Researcher: The target is an MmcQ/YjbR family DNA-binding protein from a Chloroflexota bacterium: MTVEDAARLALALPEVNEGTRFGHRTWFVAGQGFAWERPLSKADVRRLGGEPPPEGPLLAVRVANLEEKEVLMMDPPHGFFDIEHFRGYPAVLVRLQLVDEDLLKMALVEAWHACAPPSLAAVAPPRPLRREG

The starting nanobody is: QVQLVESGGGLVQPGGSLRLSCVDSRSNFSIYVKNWYRQAPGKERELVAALRPLGRTIYADSVKGRFTISRDNAKNTVYLQMRDLKPEDTAVYYCNLLDLFGPYRTPWGQGTQVTVSS

Co-folded model of the target and the binder:
């Protein structure tokens, strides 16, 4: 998958808009950034301890809380990893080159739910979606 | 066409168990947020359990430890295993599968009746 694929899928979610945060493309739901481009900084690369940095574009995605992050990272999907900068922060990184569309959709749905206000997430009580006029 | 078929309800004594099933014929089943709701007479419909695509489960406080939501993606089926049933669990139970990427939401089905009575 590419960053443009991530943008297209993120913007297809309810009440999402694109902006920037710290110079990187960021997708927001109700003012909360739930996914963003996150290339590794020089400090991040140094903390890898000599391992080669991952190739290709990286997407950061929110997780609901640290407990859910811990469970996810015990057996992460292929292409999902963490960095020291995210220690104590409920987010993980996704190597977009290693994930298919379904897995990326799953990650974006999870991240959206982590950040959407309860009233918007609870609109999930299903009304048949009818397009307004 | 979207078709949801809830099943597995019935009459059971307090302390008993039931397993509800919901089958969805749609091709994107794996990415849906899977929900079970219930509605008792004269009350509003309430969320009972939810299962998000990466496996996160959410339960109403009244059912935590007694109900388990699960799925079988190969069968397009979501389950609600109910144990230690109580009279206050009496309701019509509804499955709802939410595609956040889709233009349409699944309409409510007829549900499956669960009655807990001695």
């Amino acid at each position: 998958m590419t960053v443009e694929d991530a943008a297209r899928l993120a913007l297809a979610l309810p009440e999402v808009n694109e902006g920037t945060r710290f110079g990187h493309r960021t997708w927001f739901v109700a003012g909360q950034g739930f996914a963003w481009e996150r290339p590794l900084s020089k400090a991040d690369v140094r903390r890898l301890g000599g391992e080669p940095p991952p190739e290709g574009p990286l997407l950061a995605v929110r997780v609901a809380n640290l407990e859910e992050k811990e469970v996810l990272m015990m057996d992460p999907p292929h292409g999902f990893f963490d960095i020291e900068h995210f220690r104590g922060y409920p987010a993980v990184l996704v190597r977009l080159q290693l994930v298919d569309e379904d897995l990326l959709k799953m990650a974006l749905v999870e991240a959206w739910h982590a950040c959407a206000p309860p009233s918007l997430a609870a609109v999930a009580p299903p009304r048949p979606l009818r397009r307004e006029g | 066409q979207v078709q949801l078929v809830e099943s597995g309800g019935g009459l059971v004594q307090p302390g008993g168990s039931l397993r509800l099933s919901c089958v969805d014929s749609r091709s994107n089943f794996s990415i849906y947020v899977k929900n079970w709701y219930r509605q008792a007479p004269g009350k509003e419909r309430e969320l009972v359990a939810a299962l998000r695509p990466l496996g996160r489960t959410i339960y109403a406080d009244s059912v935590k430890g007694r109900f388990t939501i699960s799925r079988d993606n190969a069968k397009n089926t979501v389950y609600l295993q109910m144990r230690d049933l109580k009279p206050e669990d009496t309701a019509v139970y509804y499955c709802n599968l939410l595609d956040l990427f889709g233009p349409y939401r699944t309409p409510w089905g007829q549900g499956t009746q669960v009655t807990v009575s001695s």

Modeller: Every structure and binding outcome discussed here is computed rather than measured.

Researcher: What does the binder edit I31V do in CDR1, where isoleucine rests against target K105 and M106?

Modeller: It is predicted to improve binding, so this variant becomes the template, the design that further edits build on. Valine touches the same residues, leaving the gain unexplained.

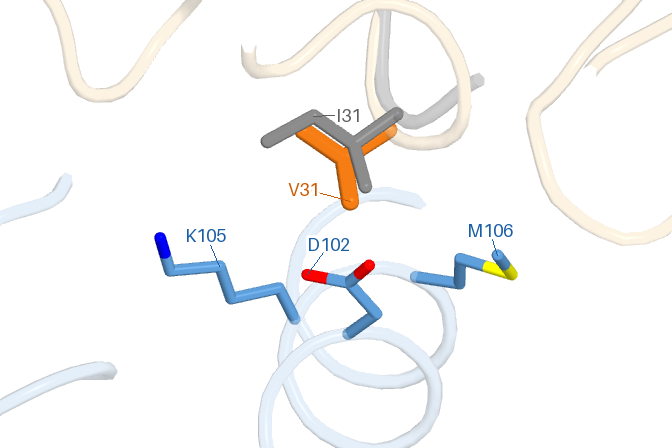
I31V is shown with the old side chain gray, the new one orange, and target D102, K105 and M106 blue. In every panel, a dashed line is a polar contact in that particular model; the discussion ignores those that don't recur across predictions.

Researcher: And V31K, replacing that valine beside target K105 and M106?

Modeller: That is predicted to impair binding severely, and no reliable pose emerges. The added positive charge may be repelled by target K105.

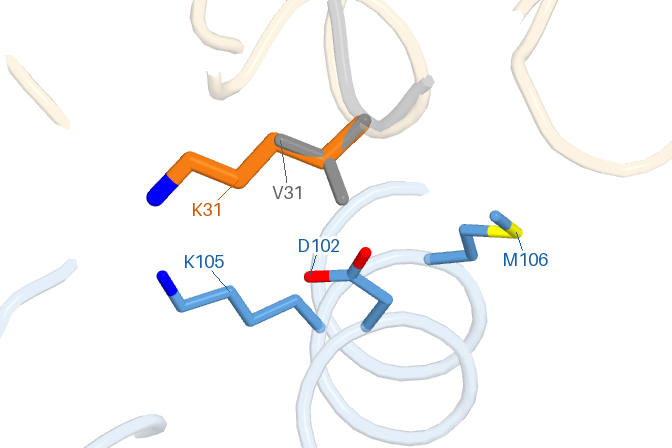
V31K is overlaid on the earlier pose, near target D102, K105 and M106.

Researcher: In CDR3, binder L100 touches target L13, P14, V109 and W112. What happens with L100S?

Modeller: Serine is predicted to impair binding greatly, and the binder cannot be placed with confidence. A small polar side chain probably leaves this hydrophobic patch uncovered.

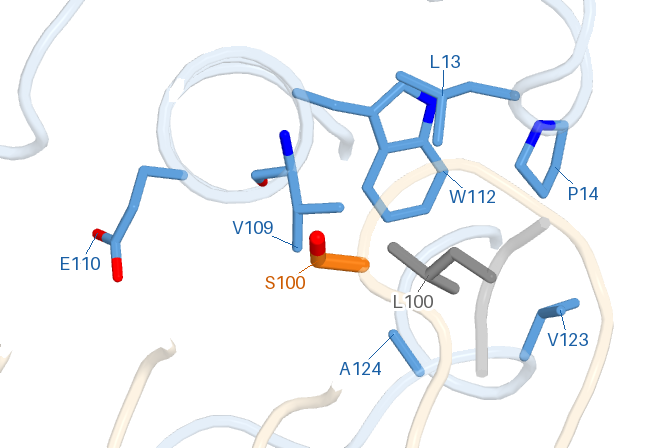
L100S is overlaid on the earlier pose, near target L13, P14, V109 and W112.

Researcher: What about L100Q, against the same patch?

Modeller: It too is predicted to impair binding sharply, with no dependable pose. Glutamine is closer to leucine in size, which suggests that the patch needs nonpolar character. L100 stays.

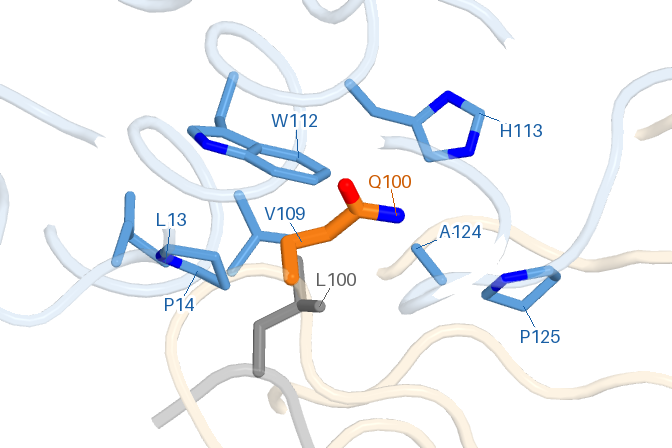
L100Q is overlaid on the earlier pose, near target L13, P14, V109 and W112.

Researcher: The next trial pairs I58D in CDR2 with F101W in CDR3. Binder I58 has no lasting contact, while F101 lies against target L9, A12, L13, K105 and V109.

Modeller: Together they are predicted to impair binding. Tryptophan keeps those neighbours, reaches target L108 and hydrogen-bonds to the L9 backbone, while the aspartate makes no stable contact. Either the larger ring or the new charge could be responsible, and neither is kept.

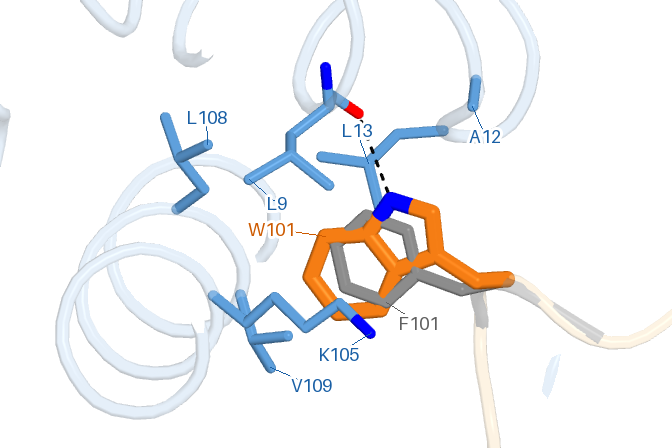
F101W is shown among target L9, A12, L13, K105, L108 and V109.

Researcher: How does R52L fare in CDR2? The template's arginine leans on target E110 and H113.

Modeller: This edit is predicted to improve binding greatly and joins the template. Leucine keeps both contacts as the pose shifts. Binder G55 gains a backbone hydrogen bond to target E110, and binder R56 meets target A64 but loses its salt bridge to E68. A compact nonpolar side chain may let the loop settle better around E110.

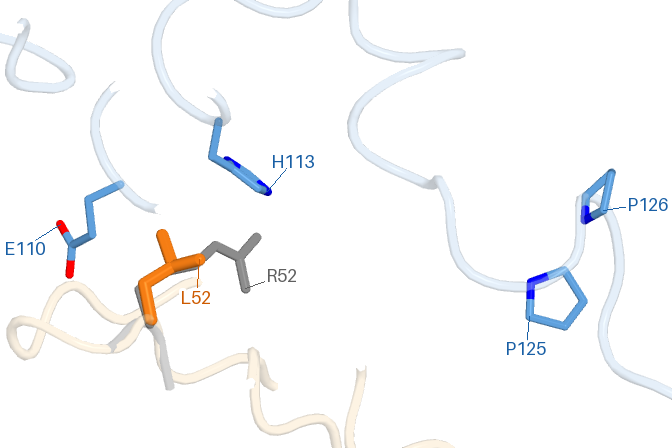
R52L is shown with target E110, H113, P125 and P126.

Researcher: Binder F101 now touches target L9, L13, K105 and V109. What does F101V do?

Modeller: Valine is predicted to impair binding heavily. It reaches only target L13 and K105, the pose moves, and binder L100 loses target P14. It seems too short to fill the ring's space.

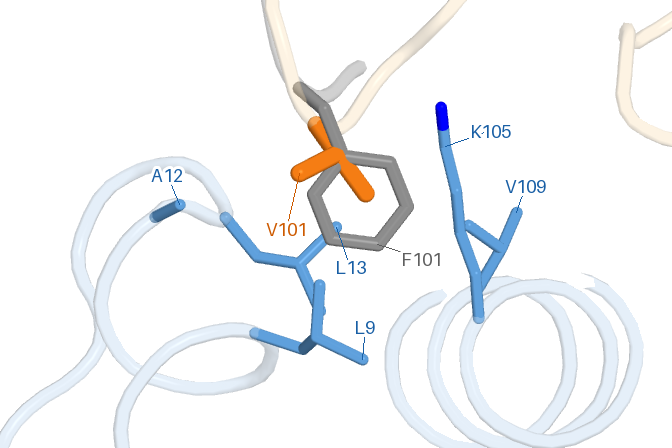
F101V is shown with target L9, A12, L13, K105 and V109.

Researcher: Consider I58F with the CDR3 edit L98F. Binder I58 grazes target H113, and binder L98 contacts target A124.

Modeller: The pair is predicted to impair binding. F58 rests on target H113, while binder F98 and R105 meet target P126. These added contacts don't explain the decline, and the edits' effects can't be separated.

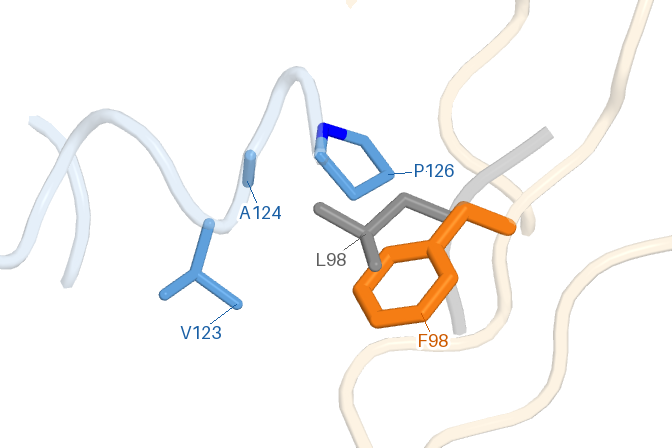
L98F is shown beside target V123, A124 and P126.

Researcher: And I58E alone, replacing the isoleucine that brushes target H113?

Modeller: Glutamate is predicted to impair binding. The binder adopts a different pose, in which E58 finds no consistent partner. The contacts offer no clear reason, and I58 stays.

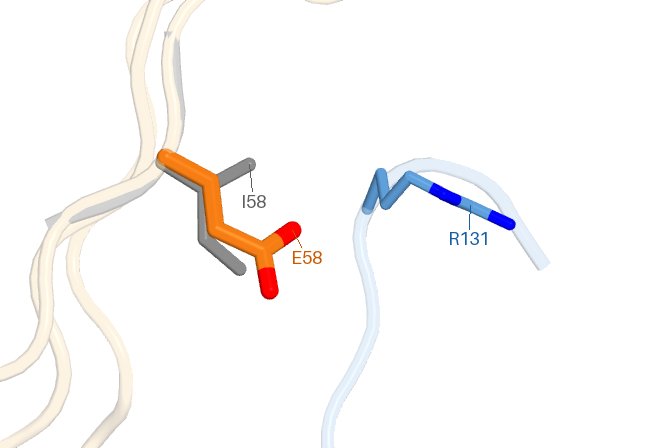
I58E is shown with target R131, the old binder overlaid on the new pose.

Researcher: What about V33P in CDR1 with G55L in CDR2? Binder V33 skims target V109, and G55 makes that backbone hydrogen bond to target E110.

Modeller: This combination is predicted to impair binding substantially. Proline sits against V109, but the pose shifts, L55 lacks the hydrogen bond and hardly reaches E110, and binder L54 loses target A107. Adding proline and removing glycine both restrict the backbone, so either might distort a loop.

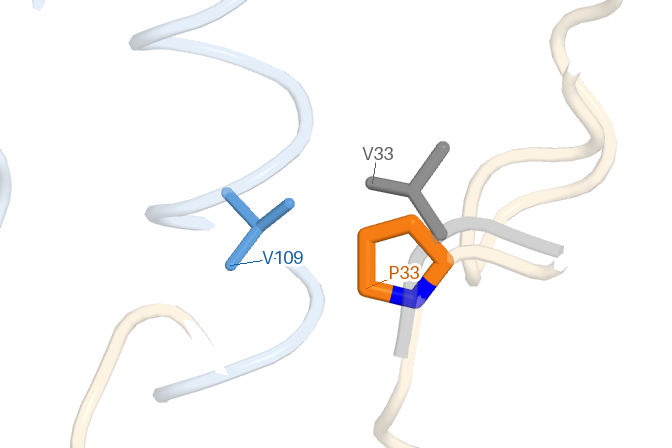
V33P is shown next to target V109.

Researcher: How does F101Q turn out, replacing the ring against target L9, L13, K105 and V109?

Modeller: It is predicted to impair binding strongly. In a shifted pose, glutamine hydrogen-bonds to the target's L9 backbone and touches A12 and L13, while binder L100 loses target V109. That bond apparently cannot replace the ring's hydrophobic contact.

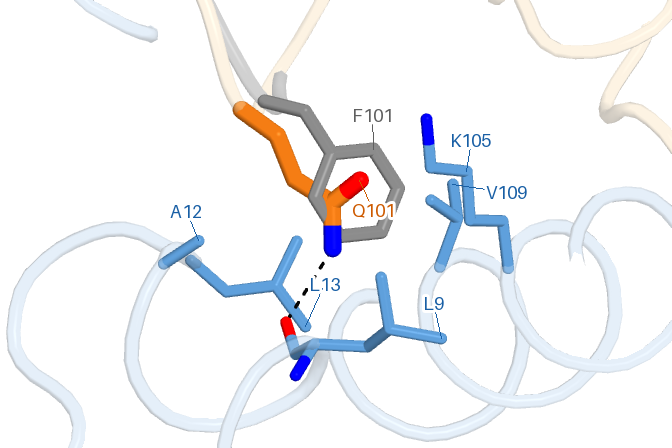
F101Q is shown among target L9, A12, L13, K105 and V109.

Researcher: In CDR2, binder L54 contacts target M106, A107 and E110, with a backbone hydrogen bond to E110. What comes of L54Y?

Modeller: Tyrosine is predicted to impair binding severely. It keeps those interactions and adds target L72, and binder W108 gains target R127. However, the pose shifts and binder G55 loses its bond to E110, so the extra bulk may displace the loop.

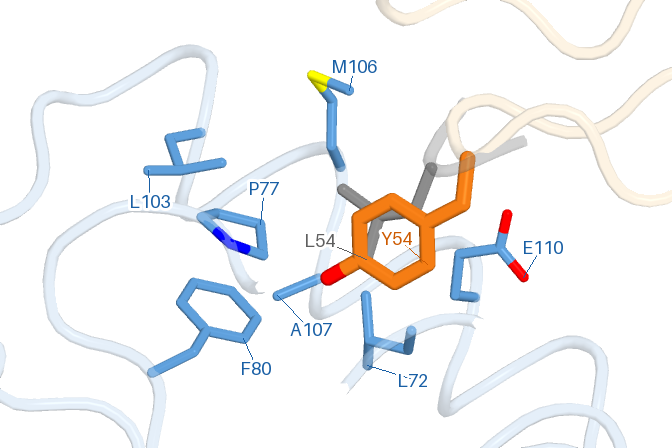
L54Y is shown with target L72, M106, A107 and E110.

Researcher: Next is V31I with G102Q in CDR3. Binder V31 now touches target D102 and K105, and binder G102 has no regular partner.

Modeller: These edits are predicted to improve binding, and both enter the template. I31 touches target K105, Q102 makes no persistent contact, and binder L100 loses target V109, none of which explains the gain. Valine was favored at position 31 earlier, but in a different template, so Q102 can't be given sole credit.

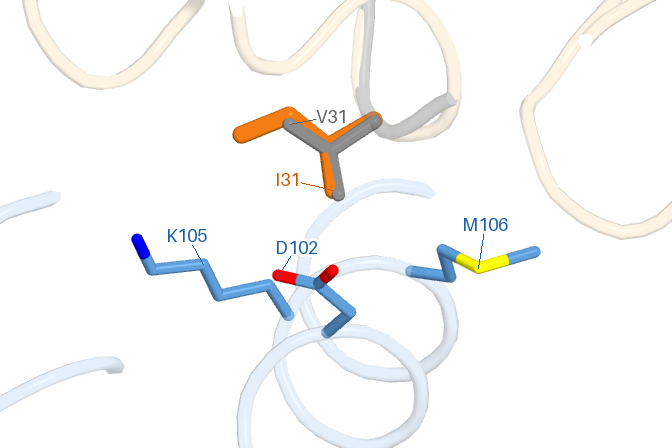
V31I is shown beside target D102, K105 and M106.

Researcher: What of S30D in CDR1 with P53I in CDR2? Binder S30 lightly brushes target D102 and M106, and binder P53 sits on target M106 and V109.

Modeller: They are predicted to impair binding greatly, leaving no trustworthy pose. Aspartate might repel target D102, or losing proline might loosen CDR2.

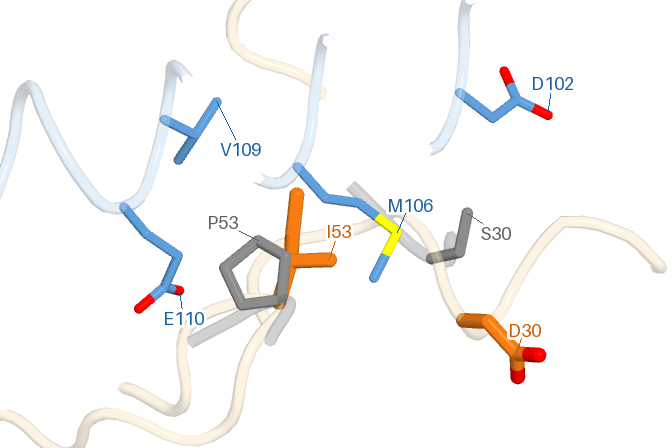
P53I and S30D are shown with target D102, M106, V109 and E110.

Researcher: And S30Y with L54Q? The serine again grazes target D102 and M106, while the leucine covers target M106, A107 and E110.

Modeller: Jointly, they are predicted to impair binding sharply. Tyrosine contacts D102 and M106 and hydrogen-bonds to D102. Glutamine retains only the E110 interactions, and binder G55 and R56 lose their backbone bonds to that residue. A weaker CDR2 grip is a plausible cause, though neither edit is isolated.

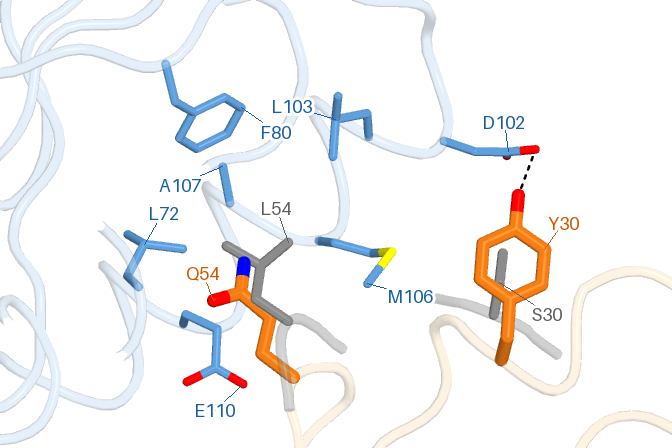
L54Q and S30Y are shown with target D102, M106, A107 and E110.

Researcher: How about L54F with P103F in CDR3? The leucine has those same contacts, and binder P103 touches target V123.

Modeller: This pairing is predicted to impair binding heavily. F54 adds target F80 and L103, while F103 meets target L13 and P14 instead of V123. The pose shifts, binder G55 and R56 lose their bonds to target E110, and binder F101 loses target A12. The resemblance to L54Y suggests that a ring displaces CDR2, although P103F may contribute.

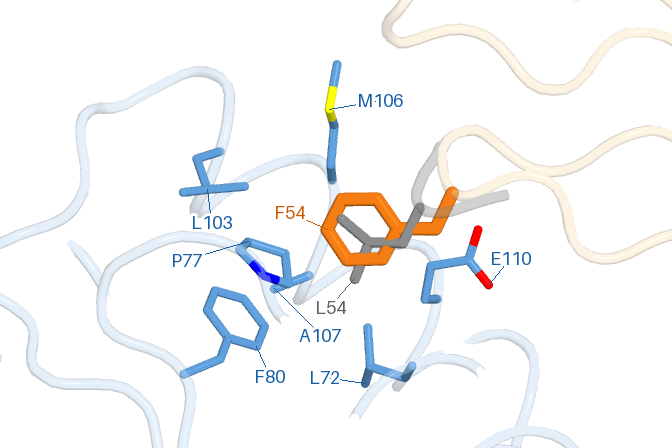
L54F is shown with target F80, L103, M106, A107 and E110.

Researcher: Which design is best overall?

Modeller: It is the template carrying R52L and G102Q, with position 31 back to isoleucine. This combination is predicted to improve binding greatly over the start, with a confidently modelled interface: QVQLVESGGGLVQPGGSLRLSCVDSRSNFSIYVKNWYRQAPGKERELVAALLPLGRTIYADSVKGRFTISRDNAKNTVYLQMRDLKPEDTAVYYCNLLDLFQPYRTPWGQGTQVTVSS

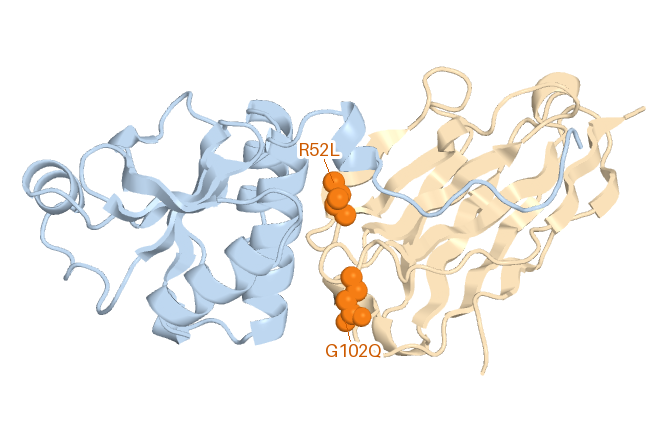
The final complex shows the target in pale blue, the binder in pale orange, and side chains that differ from the start as orange spheres.

Researcher: What does this target want from a binder?

Modeller: The predictions favor closely fitted hydrophobic side chains around the target helix spanning K105 to H113. In CDR2, that means leucine rather than arginine at 52, against target E110 and H113, and leucine at 54, against target M106 and A107. The favored loop also retains P53 and G55, with backbone hydrogen bonds from binder positions 54, 55 and 56 to target E110. In CDR3, leucine at 100 suits target P14 and W112, and phenylalanine at 101 suits the patch around target L9, L13 and V109. Binder position 31 accepts isoleucine or valine beside target K105.

The predictions argue against lysine at 31, polar residues at 100 or 101, a small side chain at 101, rings at 54 and probably acids at 58. They also disfavor extra contacts that come at the cost of CDR2's backbone bonds to target E110.